# Replacements in a nanobody directed at a lipocalin-like protein

The target is a lipocalin-like domain-containing protein from Flavobacteriales.

Target sequence: MLKNIWIGAIALLAVSSCGEDRDDDTTEQTTISKKIVGTWTIVKKESNGTNVPASLPCLNLGNFLFDSNNKLFENHNSVVTNNCITDTDNYTFTVDENNKKITAKNTQNDVLIYVVSSLSENELVLVNSEGSDTTKYTFSK

Starting nanobody (VHH), numbered sequentially along the chain: QLQLVESGGGLVQAGGSMRLSCAASRNIHRFILGWHRQAPGKQRELVAKILRNRTVAADSVKGRFTISRDNTKNTVYLQMNSLKVEDTAVYYCAADHHHSDTDYWGQGTQVTVSS

Predicted structure:
């Protein structure tokens, strides 16, 4: 038994090493939760299928920070009165690994659902649909 | 689908005050809300925008105009004080969904400032 220090009890089967099941089953249960942590820069945004470009003086559209305490900070840049203004939305998030969904909730009872369309070490794609409105974010790390 | 309907426009003398209202057809608390205006022969311009944590106003109206919202009434307001003839325009309520370009527009309300 390769001693990866399984967080939690030995009575609970948990997580990792060489010549064994690599990343297929255990990693799948936690892959989004682990890989999503960090700051993701928005490199493309599509609103109802239409690209929403960054405009000067904004150098980019902003970023999402998923922290290790299940907090999501969405930093959105937009040009307002010829200035780049950052507006920050704060959520607590949970991950449904099986359905590849992130549920974000704030203290005002807003609930957002993001479908994780792609996730690698350096790319993240999130899709939100709300009624007939769809927003797709492409990120880099 | 969000529908926005402005009211409160009309004729006012220079130096006067007026409050515009914009009623939304549903819950607005997740939207970024704003007022724009268009004078005859001019391009539509931003007047004021209310973000989640702050408000922003065009330089031409700073200190005179105040944007506010009441999420319980699904309503956004523009308080206009010290009105000038150059404030004469059609005023439009606007809403952005998910910090996009403005997704929704009202039909507008006329404000006419006479000297």
């Amino acid at each position: 038994m390769l001693k990866n220090i399984w967080i939690g009890a030995i009575a609970l089967l948990a997580v990792s090493s060489c010549g064994e099941d690599r990343d297929d089953d255990t990693t799948e249960q936690t892959t989004i939760s682990k890989k999503i942590v960090g700051t993701w820069t928005i490199v493309k945004k599509e609103s109802n299928g239409t690209n929403v470009p960054a405009s000067l003086p904004c150098l980019n559209l902003g970023n999402f920070l998923f922290d290790s305490n299940n907090k999501l900070f969405e930093n959105h840049n937009s040009v307002v009165t010829n200035n780049c203004i950052t507006d920050t939305d704060n959520y607590t998030f949970t991950v449904d690994e099986n359905n590849k969904k992130i549920t974000a909730k704030n203290t005002q009872n807003d609930v957002l659902i993001y479908v994780v369309s792609s996730l690698s070490e350096n790319e993240l794609v999130l899709v939100n649909s709300e009624g007939s409105d769809t927003t797709k974010y492409t990120f880099s790390k | 689908q969000l529908q926005l309907v402005e009211s409160g426009g009309g004729l006012v003398q220079a130096g006067g005050s007026m409050r515009l209202s914009c009623a939304a057809s549903r819950n607005i608390h997740r939207f970024i809300l704003g007022w724009h205006r268009q004078a005859p022969g001019k391009q539509r311009e931003l007047v004021a925008k209310i973000l989640r944590n702050r408000t922003v106003a065009a330089d031409s109206v700073k200190g005179r105009f105040t944007i506010s919202r009441d999420n319980t009434k699904n309503t956004v307001y523009l308080q206009m004080n010290s009105l000038k003839v150059e404030d004469t325009a059609v005023y439009y309520c606007a809403a952005d969904h998910h910090h996009s370009d403005t997704d929704y527009w009202g039909q507008g309300t006329q404000v006419t400032v006479s000297s």

All structures and binding outcomes described here are computed predictions rather than experimental measurements.

## N53T

Binder N53, in CDR2, hydrogen-bonds to the backbone of target T88. With threonine in its place, the variant ranks about the same, and the starting design remains the incumbent. T53 bonds to target D87 through both backbone and side chain, while binder H98 loses its packing against target T135. One polar attachment apparently substitutes for another.

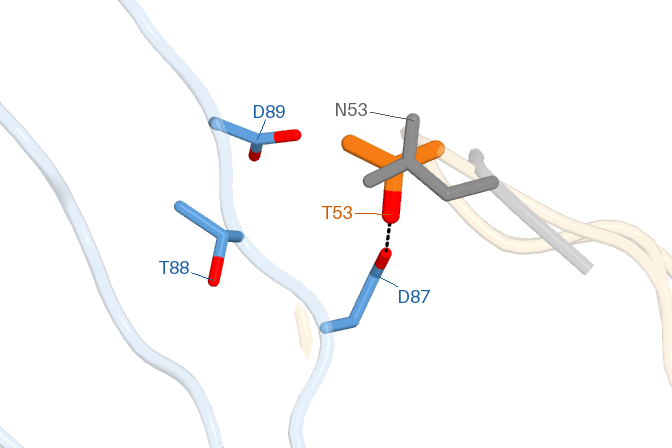
N53T beside target D87, T88 and D89, with the old side chain gray, the new one orange and target residues blue. The close-ups each come from a single predicted structure, whose polar contacts are dashed; the discussion ignores those that don't recur across predictions.

## L51I and R52G

Two CDR2 residues change together. Binder L51 rests against target D87, while R52 contacts D87 and forms a salt bridge with target D89. The pair is disfavored by the calculation, which finds no reliable bound arrangement. Glycine removes a positive charge beside two aspartates, and isoleucine moves a branch closer to the backbone. Either could be responsible.

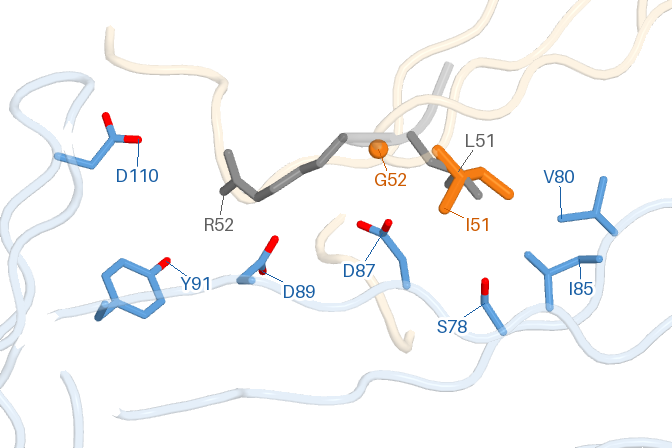
L51I and R52G, with target residues including I85, D87 and D89.

## L51P

Here binder L51, the CDR2 neighbor of target D87, alone becomes proline. This variant is a poorer predicted binder and cannot be placed on the target with confidence. Proline restricts the backbone and lacks an amide hydrogen, so it may distort the loop as well as remove leucine's packing.

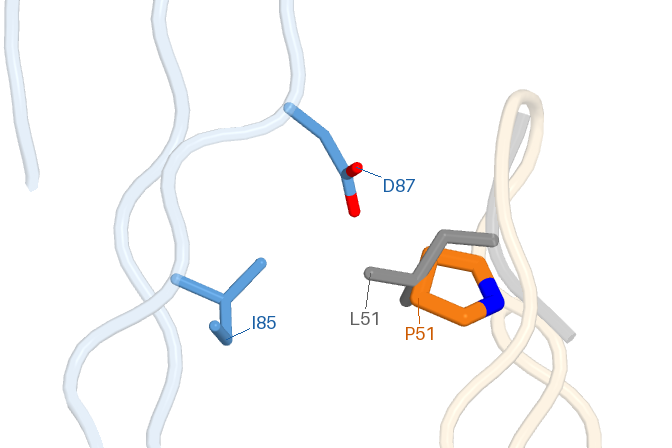
L51P beside target I85 and D87.

## A57L and S100Q

Binder A57 in CDR2 only grazes target T81, and S100 in CDR3 lightly touches target K45 and S47. Enlarging both leaves the ranking essentially unchanged, and neither replacement is kept.

L57 has no consistent partner, and Q100 brushes target V52, P53 and S55. The nanobody shifts: its H29 gains a hydrogen bond to target Y91, but its R30 and H97 lose contacts with target D110 and E130, respectively. These changes may offset each other.

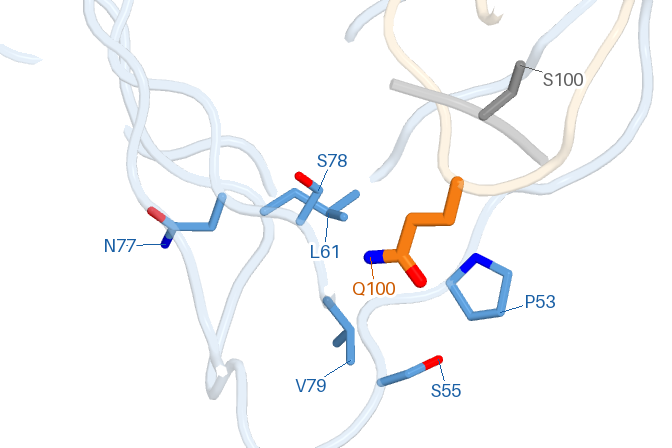
S100Q near target P53, S55 and N77, with the old binder superimposed on the new pose.

## Y104L

Binder Y104 in CDR3, which hydrogen-bonds to target D133, becomes leucine. The modelled interaction gets weaker, and no dependable pose emerges. A leucine side chain cannot form hydrogen bonds, so losing the link to the aspartate is a plausible cause.

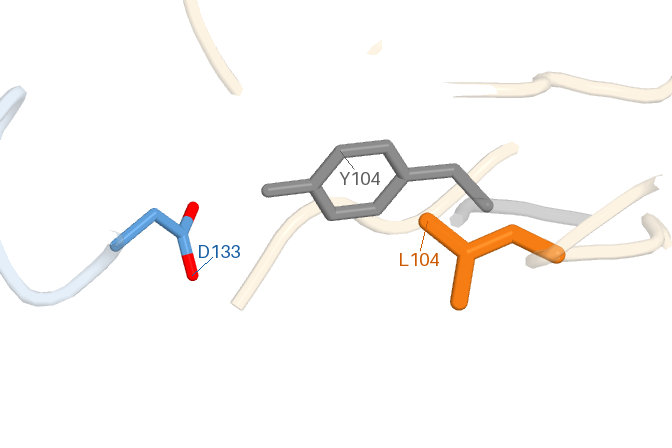
Y104L beside target D133.

## L51Y

Tyrosine replaces binder L51, putting an aromatic ring where leucine lies against target D87. The variant ranks lower, with its placement uncertain. Although tyrosine could in principle bond to aspartate, this site seems to suit the shape of leucine better.

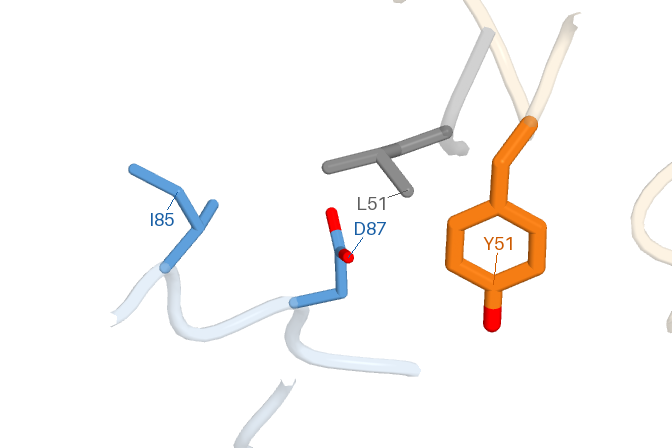
L51Y beside target I85 and D87.

## A57S and A58L

Binder A57 and A58 in CDR2, both in marginal contact with target T81, become serine and leucine. The calculation shows no clear preference, so the incumbent stays.

Both new residues still only skim T81. Among other changes, binder R52 gains a salt bridge to target D110, while binder K49 loses its packing with target V80. The replaced positions are probably too peripheral to contribute much.

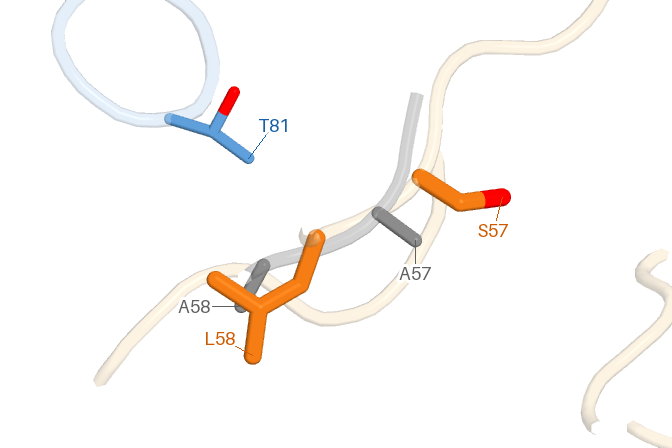
A57S and A58L beside target T81.

## T102R

Binder T102 in CDR3 has no persistent contact with the target. With arginine here, the variant is predicted to bind more tightly and becomes the incumbent.

R102 lies against target N48 and D133, suggesting that a long, positive side chain reaches an acidic spot that threonine misses. Binder H98 gains hydrogen bonds to target E74 and Y91 and packing with L112, but loses its backbone bond to target K45. Binder R30 and H97 lose their polar links to target E130. The benefit may therefore involve the wider rearrangement too.

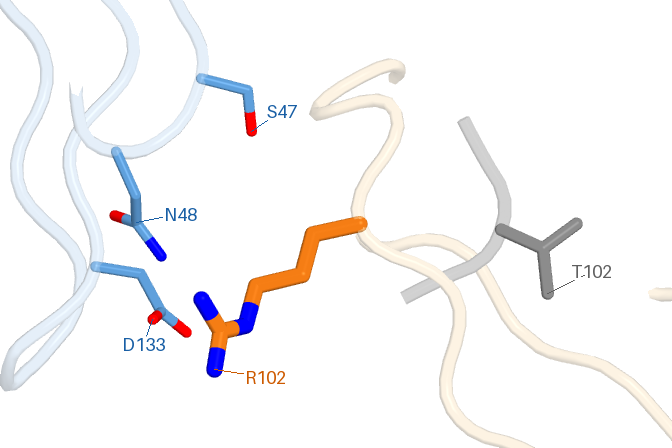
T102R near target S47, N48 and D133, with the old binder superimposed on the new pose.

## H99T

In the new incumbent, CDR3 residue H99 packs against target H76 and D87, hydrogen-bonds to D87, and bonds through its backbone to target K45. Replacing it with threonine makes the modelled interaction much weaker.

T99 makes only glancing contact with target K45, N77 and S78. The nanobody moves, and its H98 loses the bonds to target E74 and Y91. Threonine is probably too short to reproduce the combined packing and hydrogen bonding of the histidine ring.

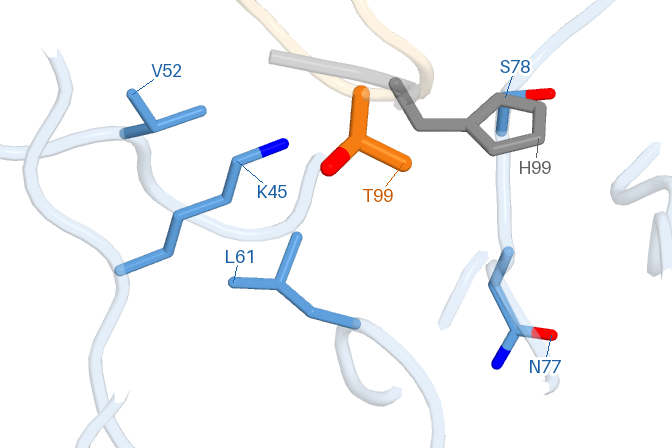
H99T near target K45, N77 and S78, with the old binder superimposed on the new pose.

## H29N and S100L

Binder H29 in CDR1 hydrogen-bonds to target D110, and the backbone of binder S100 now bonds to target S47. The variant with asparagine and leucine at these positions ranks lower.

N29 keeps the bond to D110, whereas L100 loses the S47 bond and sits loosely by target S47, D133, T134 and T135. Binder R30 and H97 regain their links to target E130, but binder H98 loses its bond to target E74. Leucine is the likelier culprit, although the pair does not isolate it.

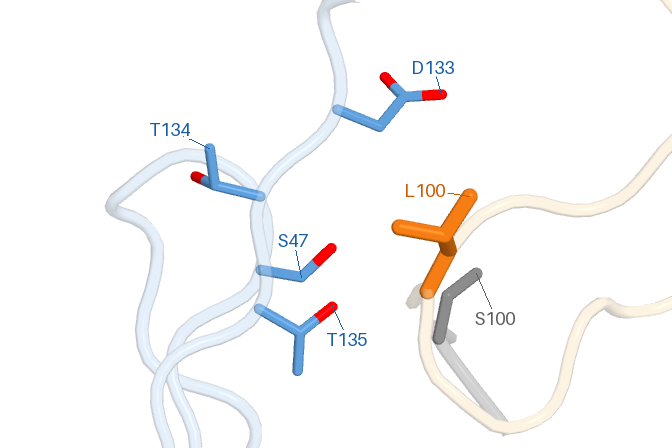
S100L beside target S47, D133, T134 and T135.

## H97D

Binder H97 in CDR3 leans on target E130. Changing it to aspartate leaves predicted binding about level, and the replacement is not carried forward.

D97 puts a negative charge near the glutamate, and the pose shifts. Binder R30 and R52 gain salt bridges to target E130 and D87, respectively, which may compensate for the repulsion and for hydrogen bonds lost by binder H29 and H98.

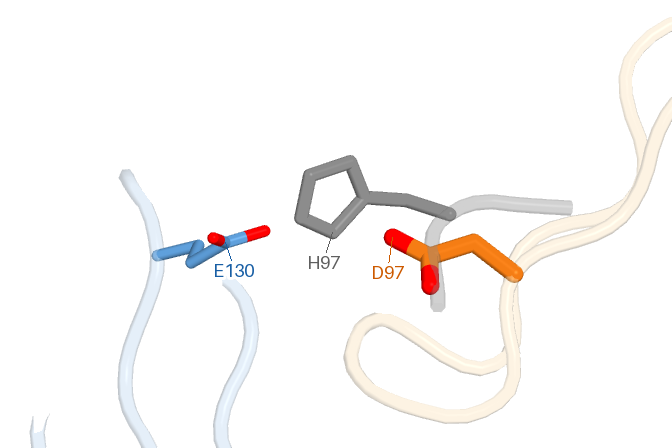
H97D beside target E130.

## S100K

Binder S100, whose backbone bonds to target S47, becomes lysine. The calculation strongly disfavors this variant and yields no trustworthy complex, so contacts cannot explain the result. Glutamine was tolerated alongside A57L, but before T102R and the S47 bond appeared. The loop as now arranged may have little room for a larger residue.

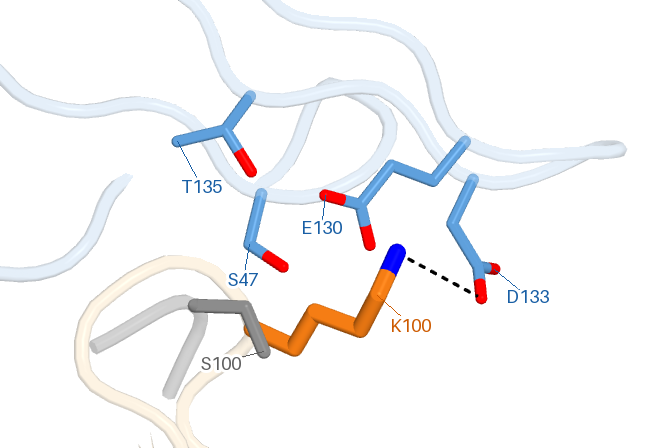
S100K with target S47, E130, D133 and T135.

## D101L

Binder D101 in CDR3 forms a salt bridge with target K45 and touches target V52. Leucine in its place is favored by the calculation and joins T102R in the incumbent.

L101 packs against target S47 and V52. A hydrophobic side chain probably suits the valine better, and an exposed salt bridge is often worth little because water competes for both charges. Binder H98 also gains contacts with target K45 and H76, and binder R30 recovers its salt bridge to target E130, while binder H29, R52 and H97 give up contacts.

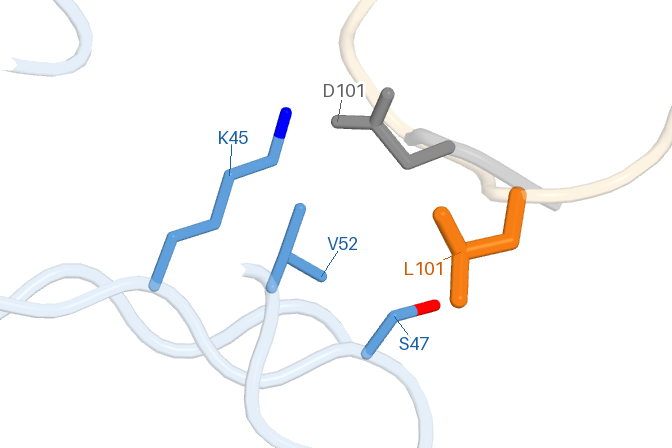
D101L beside target K45, S47 and V52.

## R52K and R54K

Both CDR2 arginines become lysine. Binder R52 bonds through its backbone to target D87 and pairs with target D89, while binder R54 rests on target I85. The variant is a better predicted binder and takes over as incumbent.

K52 keeps the backbone bond and packs against D87, without the D89 salt bridge, and K54 stays on I85. Slimmer side chains of the same charge may fit this strand better, but the contacts do not clearly explain the gain, and neither replacement can be credited alone.

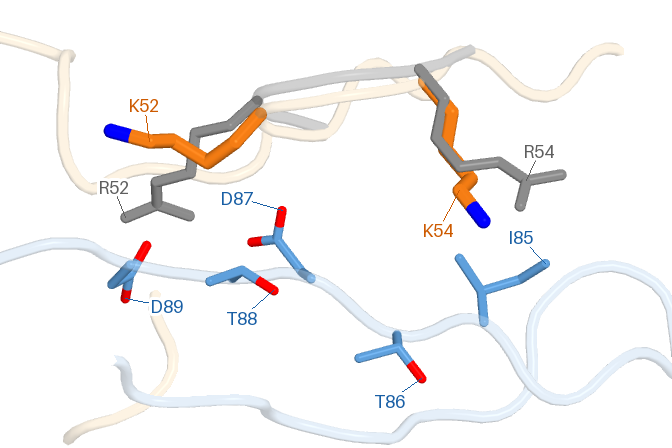
R52K and R54K along target residues I85 to D89.

## L51W

Binder L51, now lying against both I85 and D87 of the target, becomes tryptophan. The variant is predicted to bind far more weakly, with no well-defined pose, and the incumbent stands. The large ring may crowd the target strand, in keeping with a site that is sensitive to shape.

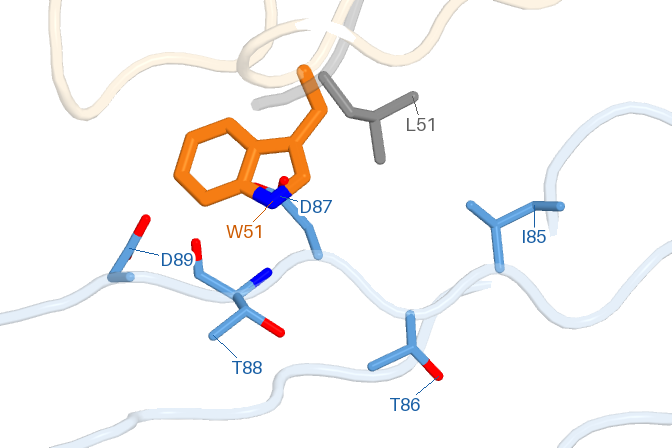
L51W along target residues I85 to D89, with the variant superimposed on the earlier design's pose.

## R52K, R54K, D101L and T102R together

The best design carries these four replacements. It ranks far higher than the start, and its interface is predicted with confidence.

Final sequence: QLQLVESGGGLVQAGGSMRLSCAASRNIHRFILGWHRQAPGKQRELVAKILKNKTVAADSVKGRFTISRDNTKNTVYLQMNSLKVEDTAVYYCAADHHHSLRDYWGQGTQVTVSS

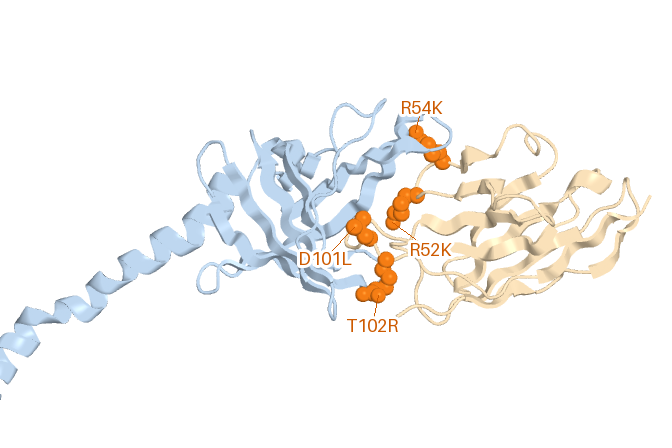
The whole final complex, with the target pale blue, the binder pale orange and side chains that differ from the start as orange spheres.

## What the predictions favor against this target

CDR2 covers target V80, I85 and D87. The predictions favor leucine at binder position 51, where proline, tyrosine and especially tryptophan are disfavored, and lysines at 52 and 54, tested only as a pair. Binder K49 and V56 cover V80, while R30 in CDR1 supplies a positive partner for target E130.

In CDR3, the favored residues are histidine at 99, a small serine at 100, a hydrophobic leucine at 101 against target V52, and arginine at 102, which ends in a salt bridge with target D133. Binder H98 and H99 both engage the target's strands, though their exact partners are uncertain: in the final model H98 meets target H76 and D87, while H99 meets target E74, L112, T135 and Y137.

The calculations argue against threonine at binder position 99 and lysine at 100. Leucine at 104 is also disfavored in the starting design, although Y104 is not among the final contacts. Binder positions 53, 57, 58 and 97 tolerate the replacements tried without clear benefit. Overall, side-chain fit appears to matter more to predicted binding than keeping every salt bridge.